Designing a minibinder against an actinomycete flavodoxin-like protein

This site on a flavodoxin-like domain-containing protein from Actinomycetes mixes charge with grease. Arginines and aspartates lie among loops bearing nonpolar side chains. Burying the nonpolar surface can drive binding, but a charge stripped of water is costly unless it finds a partner, and a small binder has to manage both at once.

The target sequence is: MEPSHRRTERCLVAHESLFGNTRLVAEAVAAGIEESGIDTRVADVRDPRTGHPGPGTDLVVLAAPTHAFSLSRPDSRSDALRRGATGTPERGLREWLCRWLEEGGPTRPCVAVLDTRVTRVRRLPGASGRIARLLRAQGYRVLDEPTTFLVRDVEGPLVDGEVERAREWGHRLAEELTPAGAGPAGTRT

The starting design, a helical minibinder of 63 residues, is: MLKEIIDKKEKFLKKMKKNPDFDKKDVKLVAEHFAEIIKKASKSSEKEQKKIYDDLKKEFGKI

Backbone model:
């Protein structure tokens, strides 16, 4: 049980999912990153045993559903629970992220951000934009733009093709991660 | 139901402007969304307005 178990995953996909749709997207993104040769773990931030990234982590992907155009809050999670969601009102990505940023660490992984939302609000603000602004303000390098994956209704299912699109996005994130030291935008030919 | 829809817009935008999750661009986008909804509702039957309002509650039910 020990051979490679001591190595820290290079990528952590940290997610909050109330109806399962964001978890499916997170798993698909992780599959794409793993297929590109980067060891990846998917973790539910609502599990009290889910820790924060260790020093060997090069990439953290943050995945959350959009609630009222932002990250969920205890009240919105309580409302979802009344509609059949899983979890507790007290635990979500907002709280996990705040604790991670408060604790800090000796190294700063790159980050990437996604949300899920219903199609009719696809062009409106969402959880990924909020997360990205927070992380940029803290000095994190955000790979790519915040990315949205669509559900047909609040409880799902995902729009056809979104799982494959999430897997493909994972491939792109892996490509952007290496080589991280390449010149800035506009210096390539 | 049109008055309730307008009241919902006003209450939400007021809270949104005070919420540090959102910047001015976010407020503008959501305000434009409400304007489209109100325009649709103004051309709709009372029954259709009720459905629009119920959908709004799902979108904005938690703040």
């Amino acid at each position: 049980m020990e051979p490679s178990h001591r190595r820290t995953e290079r990528c952590l996909v940290a997610h909050e999912s109330l109806f399962g749709n964001t978890r499916l997207v997170a798993e698909a993104v992780a599959a794409g990153i793993e297929e590109s040769g980067i060891d990846t773990r998917v973790a539910d931030v609502r599990d009290p045993r889910t820790g924060h990234p260790g020093p060997g982590t090069d990439l953290v992907v943050l995945a959350a559903p959009t609630h009222a155009f932002s990250l969920s809050r205890p009240d919105s999670r309580s409302d979802a629970l009344r509609r059949g969601a899983t979890g507790t009102p007290e635990r979500g990505l907002r709280e996990w992220l705040c604790r991670w940023l408060e604790e800090g660490g000796p190294t700063r992984p790159c980050v990437a951000v996604l949300d899920t939302r219903v199609t009719r609000v696809r062009r409106l603000p969402g959880a990924s934009g909020r997360i990205a602004r927070l992380l940029r303000a803290q000095g994190y390098r955000v790979l790519d733009e915040p990315t949205t994956f669509l559900v047909r209704d609040v409880e799902g299912p995902l729009v056809d093709g979104e799982v494959e699109r999430a897997r493909e996005w994972g491939h792109r994130l892996a490509e952007e991660l290496t080589p991280a030291g390449a010149g800035p935008a506009g210096t390539r030919t | 139901m049109l008055k309730e829809i307008i009241d919902k817009k006003e209450k939400f935008l007021k809270k949104m402007k005070k919420n540090p999750d959102f910047d001015k661009k976010d407020v503008k986008l959501v305000a434009e969304h409400f304007a489209e909804i109100i325009k649709k509702a103004s051309k709709s039957s009372e029954k259709e307005q009720k459905k629009i309002y119920d959908d709004l509650k799902k979108e904005f039910g938690k703040i």

All structures and binding effects here are computed, and none has been measured. Substitutions are always in the binder, and every residue numbered above 63 belongs to the target. Each trial is made on the parent, the best design so far, and compared with it.

Trial 1 is D26W. Binder D26, in helix 2, rests on target P125 and forms a salt bridge with R133. The predicted verdict is a much worse binder. The variant cannot be placed reliably on the target, probably because tryptophan removes the charge pairing and adds considerable bulk.

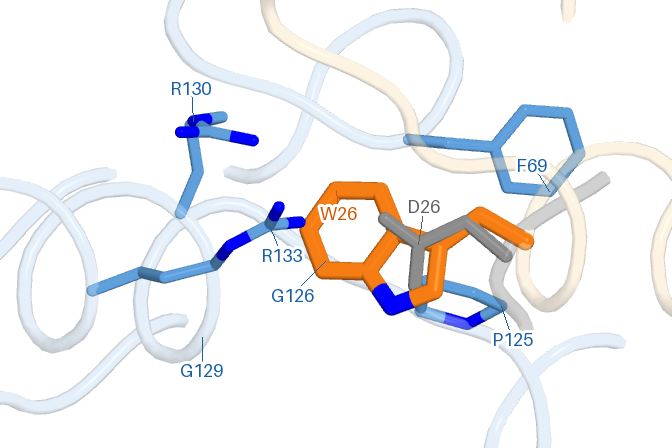
D26W near target P125, R130 and R133, with the old side chain gray, the new one orange and target residues blue. The close-ups each come from a single predicted structure, whose polar contacts are dashed; only those that persist from model to model count as bonds in the text.

Trial 2 is D21P/F22M/D26G/H33Y. Binder D21, in the loop after helix 1, hydrogen-bonds to target S70, pairs with R73, R94 and R130, and makes a backbone hydrogen bond to R133. F22 lies against F69 and S70, D26 pairs with R133, and H33 touches L124. The set is expected to lower affinity. No dependable binding mode emerges. Losing acids that face arginines is a plausible cause, though no single substitution can be blamed.

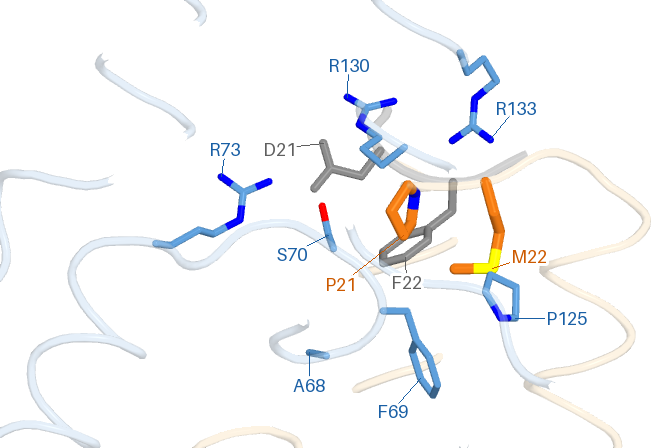
D21P and F22M with target F69, S70, R73 and R130.

Trial 3, D26N/I63A, alters the partner of target R133 and the binder's last residue, which only grazes R73. The computed outcome is a large loss of binding, with the binder's position left uncertain. Asparagine is about the size of aspartate, so the missing charge is the natural suspect, although I63A may contribute.

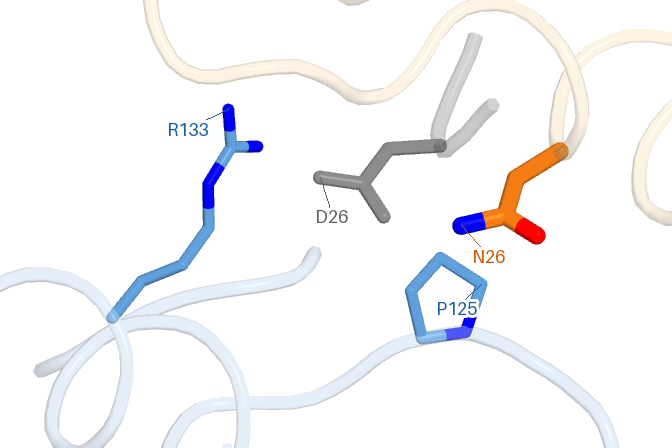
D26N beside target P125 and R133.

Trial 4 is F22Y/D26F, replacing the ring against target F69 and S70 and the acid at P125 and R133. In the prediction, this makes the binder far less potent than the parent. Again there is no trustworthy complex to inspect, but the result resembles trial 1, which also put an aromatic residue at position 26.

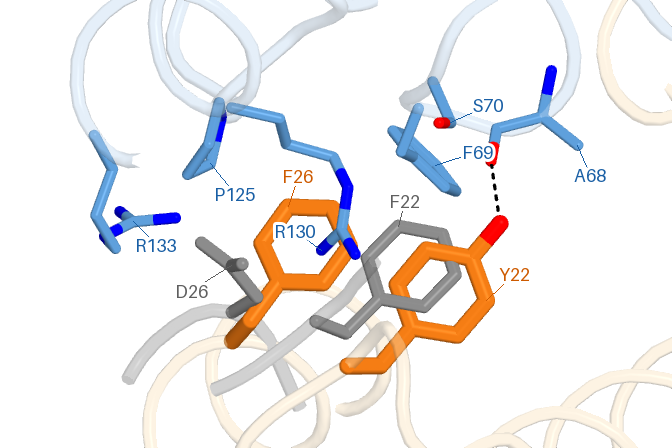
F22Y and D26F with target F69, S70, P125 and R133.

Trial 5 is D21S, at the aspartate held among target S70, R73, R94 and R130. With serine there, the target is predicted to find the binder a looser partner, and their arrangement becomes ill defined. A hydroxyl can hydrogen-bond, but it presumably cannot replace a negative charge in a cluster of arginines.

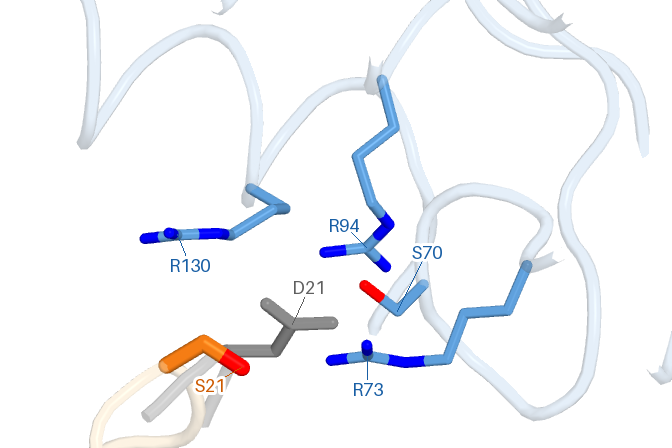
D21S, laid onto the parent's pose, with target S70, R73, R94 and R130.

Trial 6 is D23Q/D26T. Binder D23, in the same loop as D21, just brushes target R133, the salt-bridge partner of D26. The modelled grip loosens, though this time the complex is interpretable. Q23 leans on R133 and T26 keeps P125, but the salt bridge is gone. Binder V30 also leaves P125, and E59 shifts from V121 to V118. Neutral contact seems a poor substitute for charge at R133.

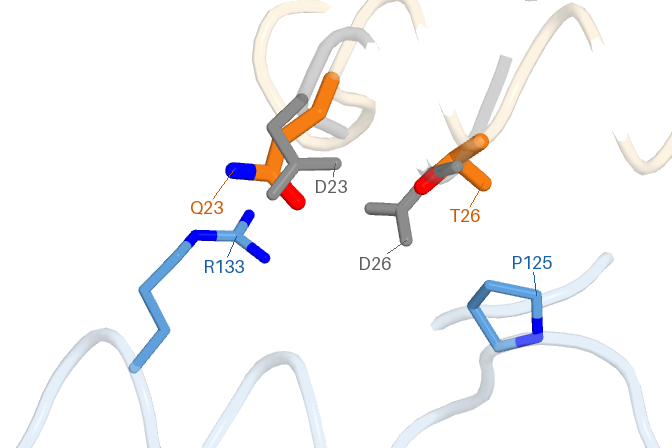
D26T and D23Q beside target P125 and R133.

Trial 7 is E59D. Binder E59, in helix 3, pairs with target R120 and touches V121. The prediction is a better binder, which becomes the parent. D59 keeps both interactions, and binder D55 now also bridges to R120, although K58 comes near that like charge and V30 loses F69. The shorter acid may hold the arginine where both aspartates can reach it.

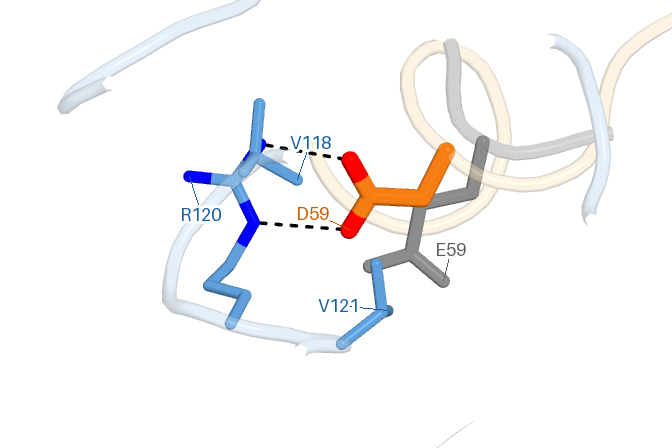
E59D with target V118, R120 and V121.

Trial 8 is F22Y alone, at the loop residue lying against target F69 and S70. It is expected to raise affinity and is carried forward. Y22 keeps those contacts and adds a hydrogen bond to the backbone of target A68, while binder V30 regains F69. The hydroxyl apparently anchors a ring that already fits, which points to D26F as the problem in trial 4.

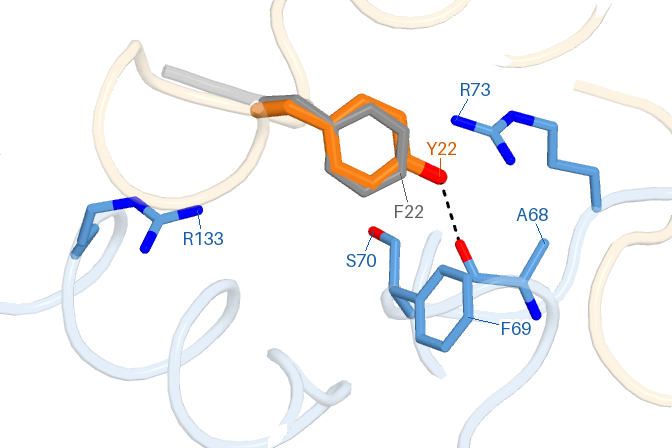
F22Y with target A68, F69 and S70.

Trial 9 is D55N, at the helix 3 aspartate that lies along target R120 and pairs with it. The predicted outcome is a loss of binding, so the parent stays. N55 still touches R120 but makes no salt bridge, suggesting that the charge itself contributes here.

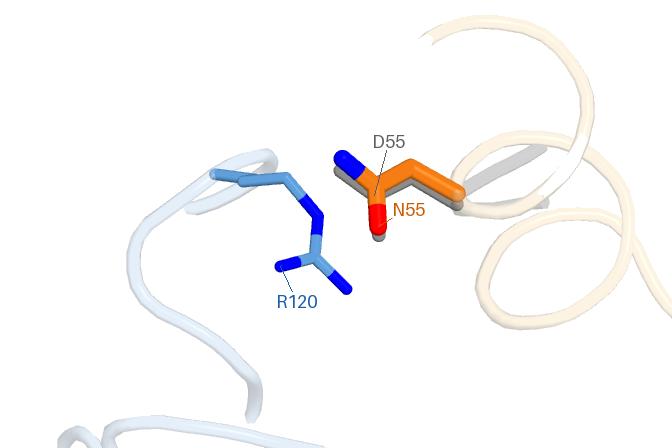
D55N beside target R120.

Trial 10 is F12P/D23R/F60Y/I63F. In this parent, F12 of helix 1 covers target A68 and F69, D23 pairs with R133, and F60 and I63 in the tail touch F69 and R73 respectively. The combination is predicted to be far less potent, and yields no convincing complex. Proline could break the helix and arginine could repel R133, but the effects cannot be separated.

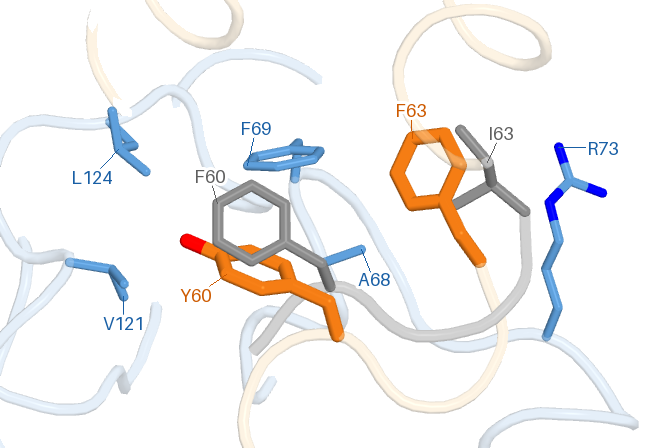
F60Y and I63F with target F69, R73, V121 and L124.

Trial 11 is F12M, replacing the ring that covers target A68 and F69. The target is expected to find this a much looser partner. M12 still reaches F69 but loses A68, and binder D59 no longer lies against R120. A flexible chain probably fills this space less well than a flat ring, though the contact changes look modest for so large an effect.

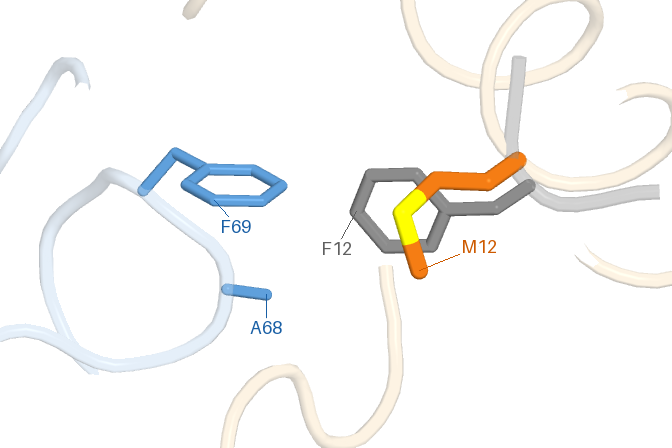
F12M beside target A68 and F69.

Trial 12 is N19Y/D21N/L29Q/K58N. Binder N19 hydrogen-bonds to target R73, D21 sits in the arginine cluster, L29 rests on P125, and K58 pairs with D153 and touches V154 while lying close to R120. The computed grip is greatly weakened, and no clear placement survives. Neutralizing D21 fits the result of trial 5, but any of the other substitutions could add to the damage.

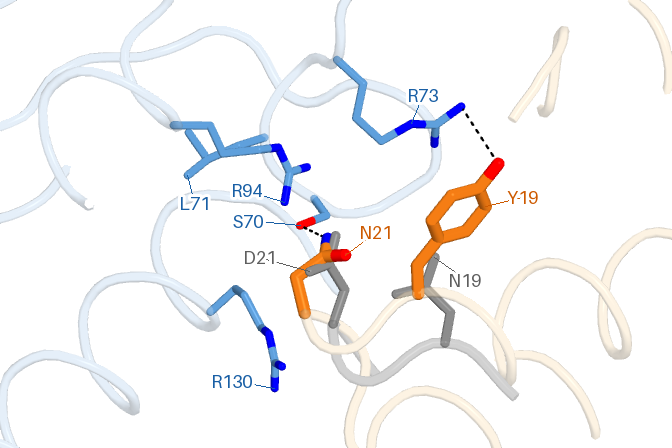
D21N and N19Y with target S70, R73, R94 and R130.

Trial 13 is K24P, at a residue early in helix 2 with no lasting target contact. The predicted result is a worse binder. P24 makes no steady contact either, so the interface offers no explanation. Proline might disturb the neighboring loop that carries D21 and Y22.

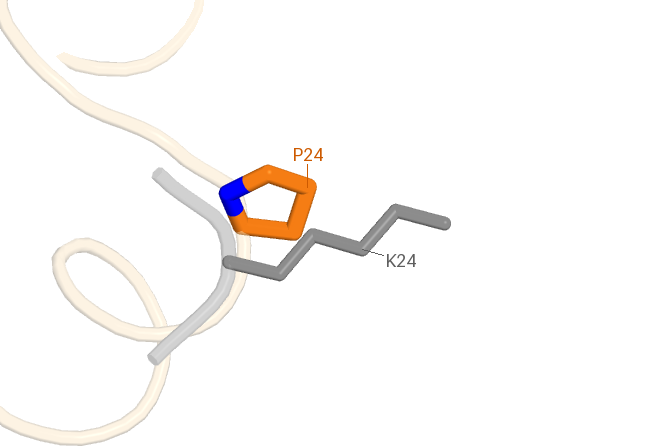
K24P, with no target residue close enough to be drawn.

Trial 14 is F12H/D26Y/L29V/D59E. Binder F12 covers target A68 and F69, D26 and L29 share P125, D26 pairs with R133, and D59 engages R120 and V121. The set is expected to lower affinity sharply, and leaves the binding mode unresolved. It disturbs positions 12 and 26, both sensitive earlier, and reverses trial 7, so several causes are plausible.

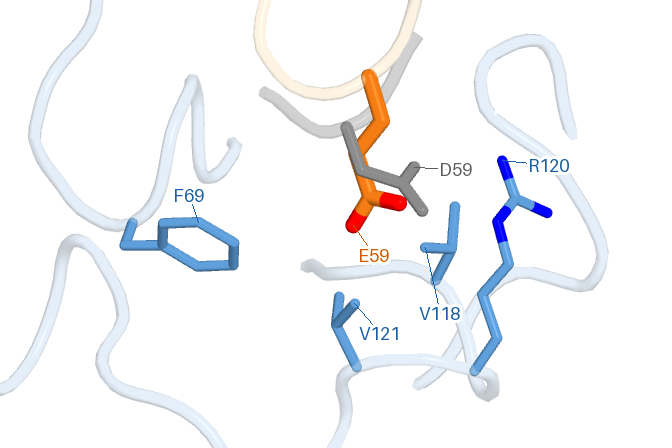
D59E, laid onto the parent's pose, with target V118, R120 and V121.

Trial 15 is E10D/H33Y/D55N/F60V. Binder E10 has no regular contact with the target, H33 in helix 2 touches L124, D55 pairs with R120, and F60 meets F69. The computed outcome is a gain in binding, and the whole set enters the parent. Y33 spans target F69, V121 and L124, V60 retains F69, and D10 stays out of contact. Binder K62 gains a salt bridge to D79, albeit near R82, and K58 no longer crowds R120. N55 gives up its salt bridge, which was costly in trial 9, so the other changes probably outweigh that loss. The wider nonpolar coverage by Y33 is an attractive explanation, but H33Y is never tested alone and also appeared in the weaker variant of trial 2.

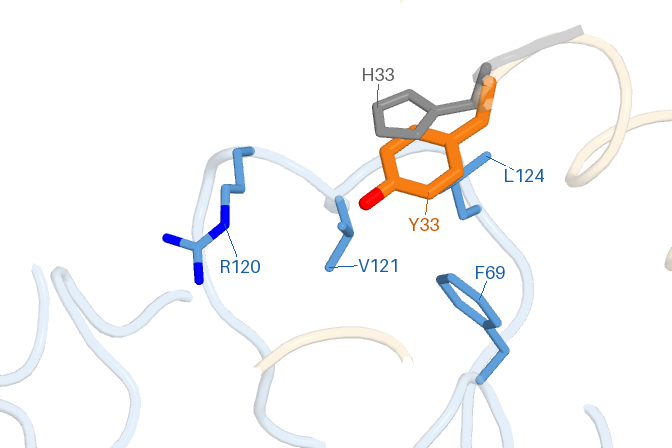
H33Y with target F69, V121 and L124.

Trial 16 is F34L/K62P. Binder F34, in helix 2, makes no persistent target contact, while K62 pairs with target D79 but lies near the positive R82. The pair is predicted to make the binder more potent, and both substitutions are kept. P62 settles against target D75, S76 and D79, L34 remains out of contact, and binder D59 loses V121. Proline may stiffen the tail and relieve repulsion from R82, though L34 could also help through the binder's own packing.

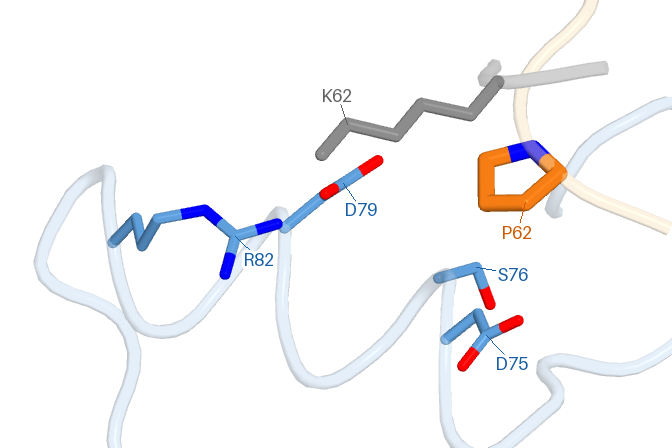
K62P with target D75, S76, D79 and R82.

This last variant is the best of the run. It carries E10D/F22Y/H33Y/F34L/D55N/E59D/F60V/K62P and is predicted to bind far better than the starting design, with a well-defined interface.

Its sequence is: MLKEIIDKKDKFLKKMKKNPDYDKKDVKLVAEYLAEIIKKASKSSEKEQKKIYDNLKKDVGPI

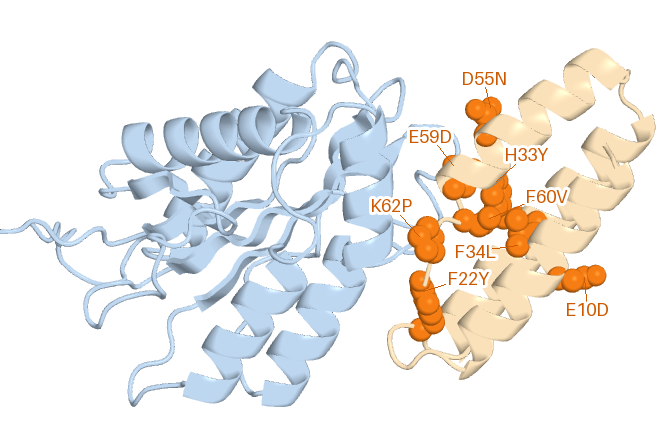
The whole final complex, with the target pale blue, the binder pale orange and side chains that differ from the start as orange spheres.

For this target, the predictions favor acids facing the arginines. Binder D21 serves the cluster of R73, R94 and R130, while D26, supported by D23, meets R133. At position 59, aspartate suits R120 better than glutamate. An acid at 55 also helps, although a design can improve overall without it.

They also favor nonpolar cover around target F69, V121, L124 and P125. Phenylalanine at binder position 12 and tyrosine at 22, with its hydrogen bond to the A68 backbone, have the most direct support. L29, V30, Y33 and V60 complete that surface, K58 pairs with target D153, and P62 fits against the target helix bearing D75 and D79, but none of these is tested on its own. The changes to avoid are neutralizing D21 or D26, putting bulk at 26, trading the ring at 12 for methionine, and placing proline at 24, even though that position makes no steady contact with the target.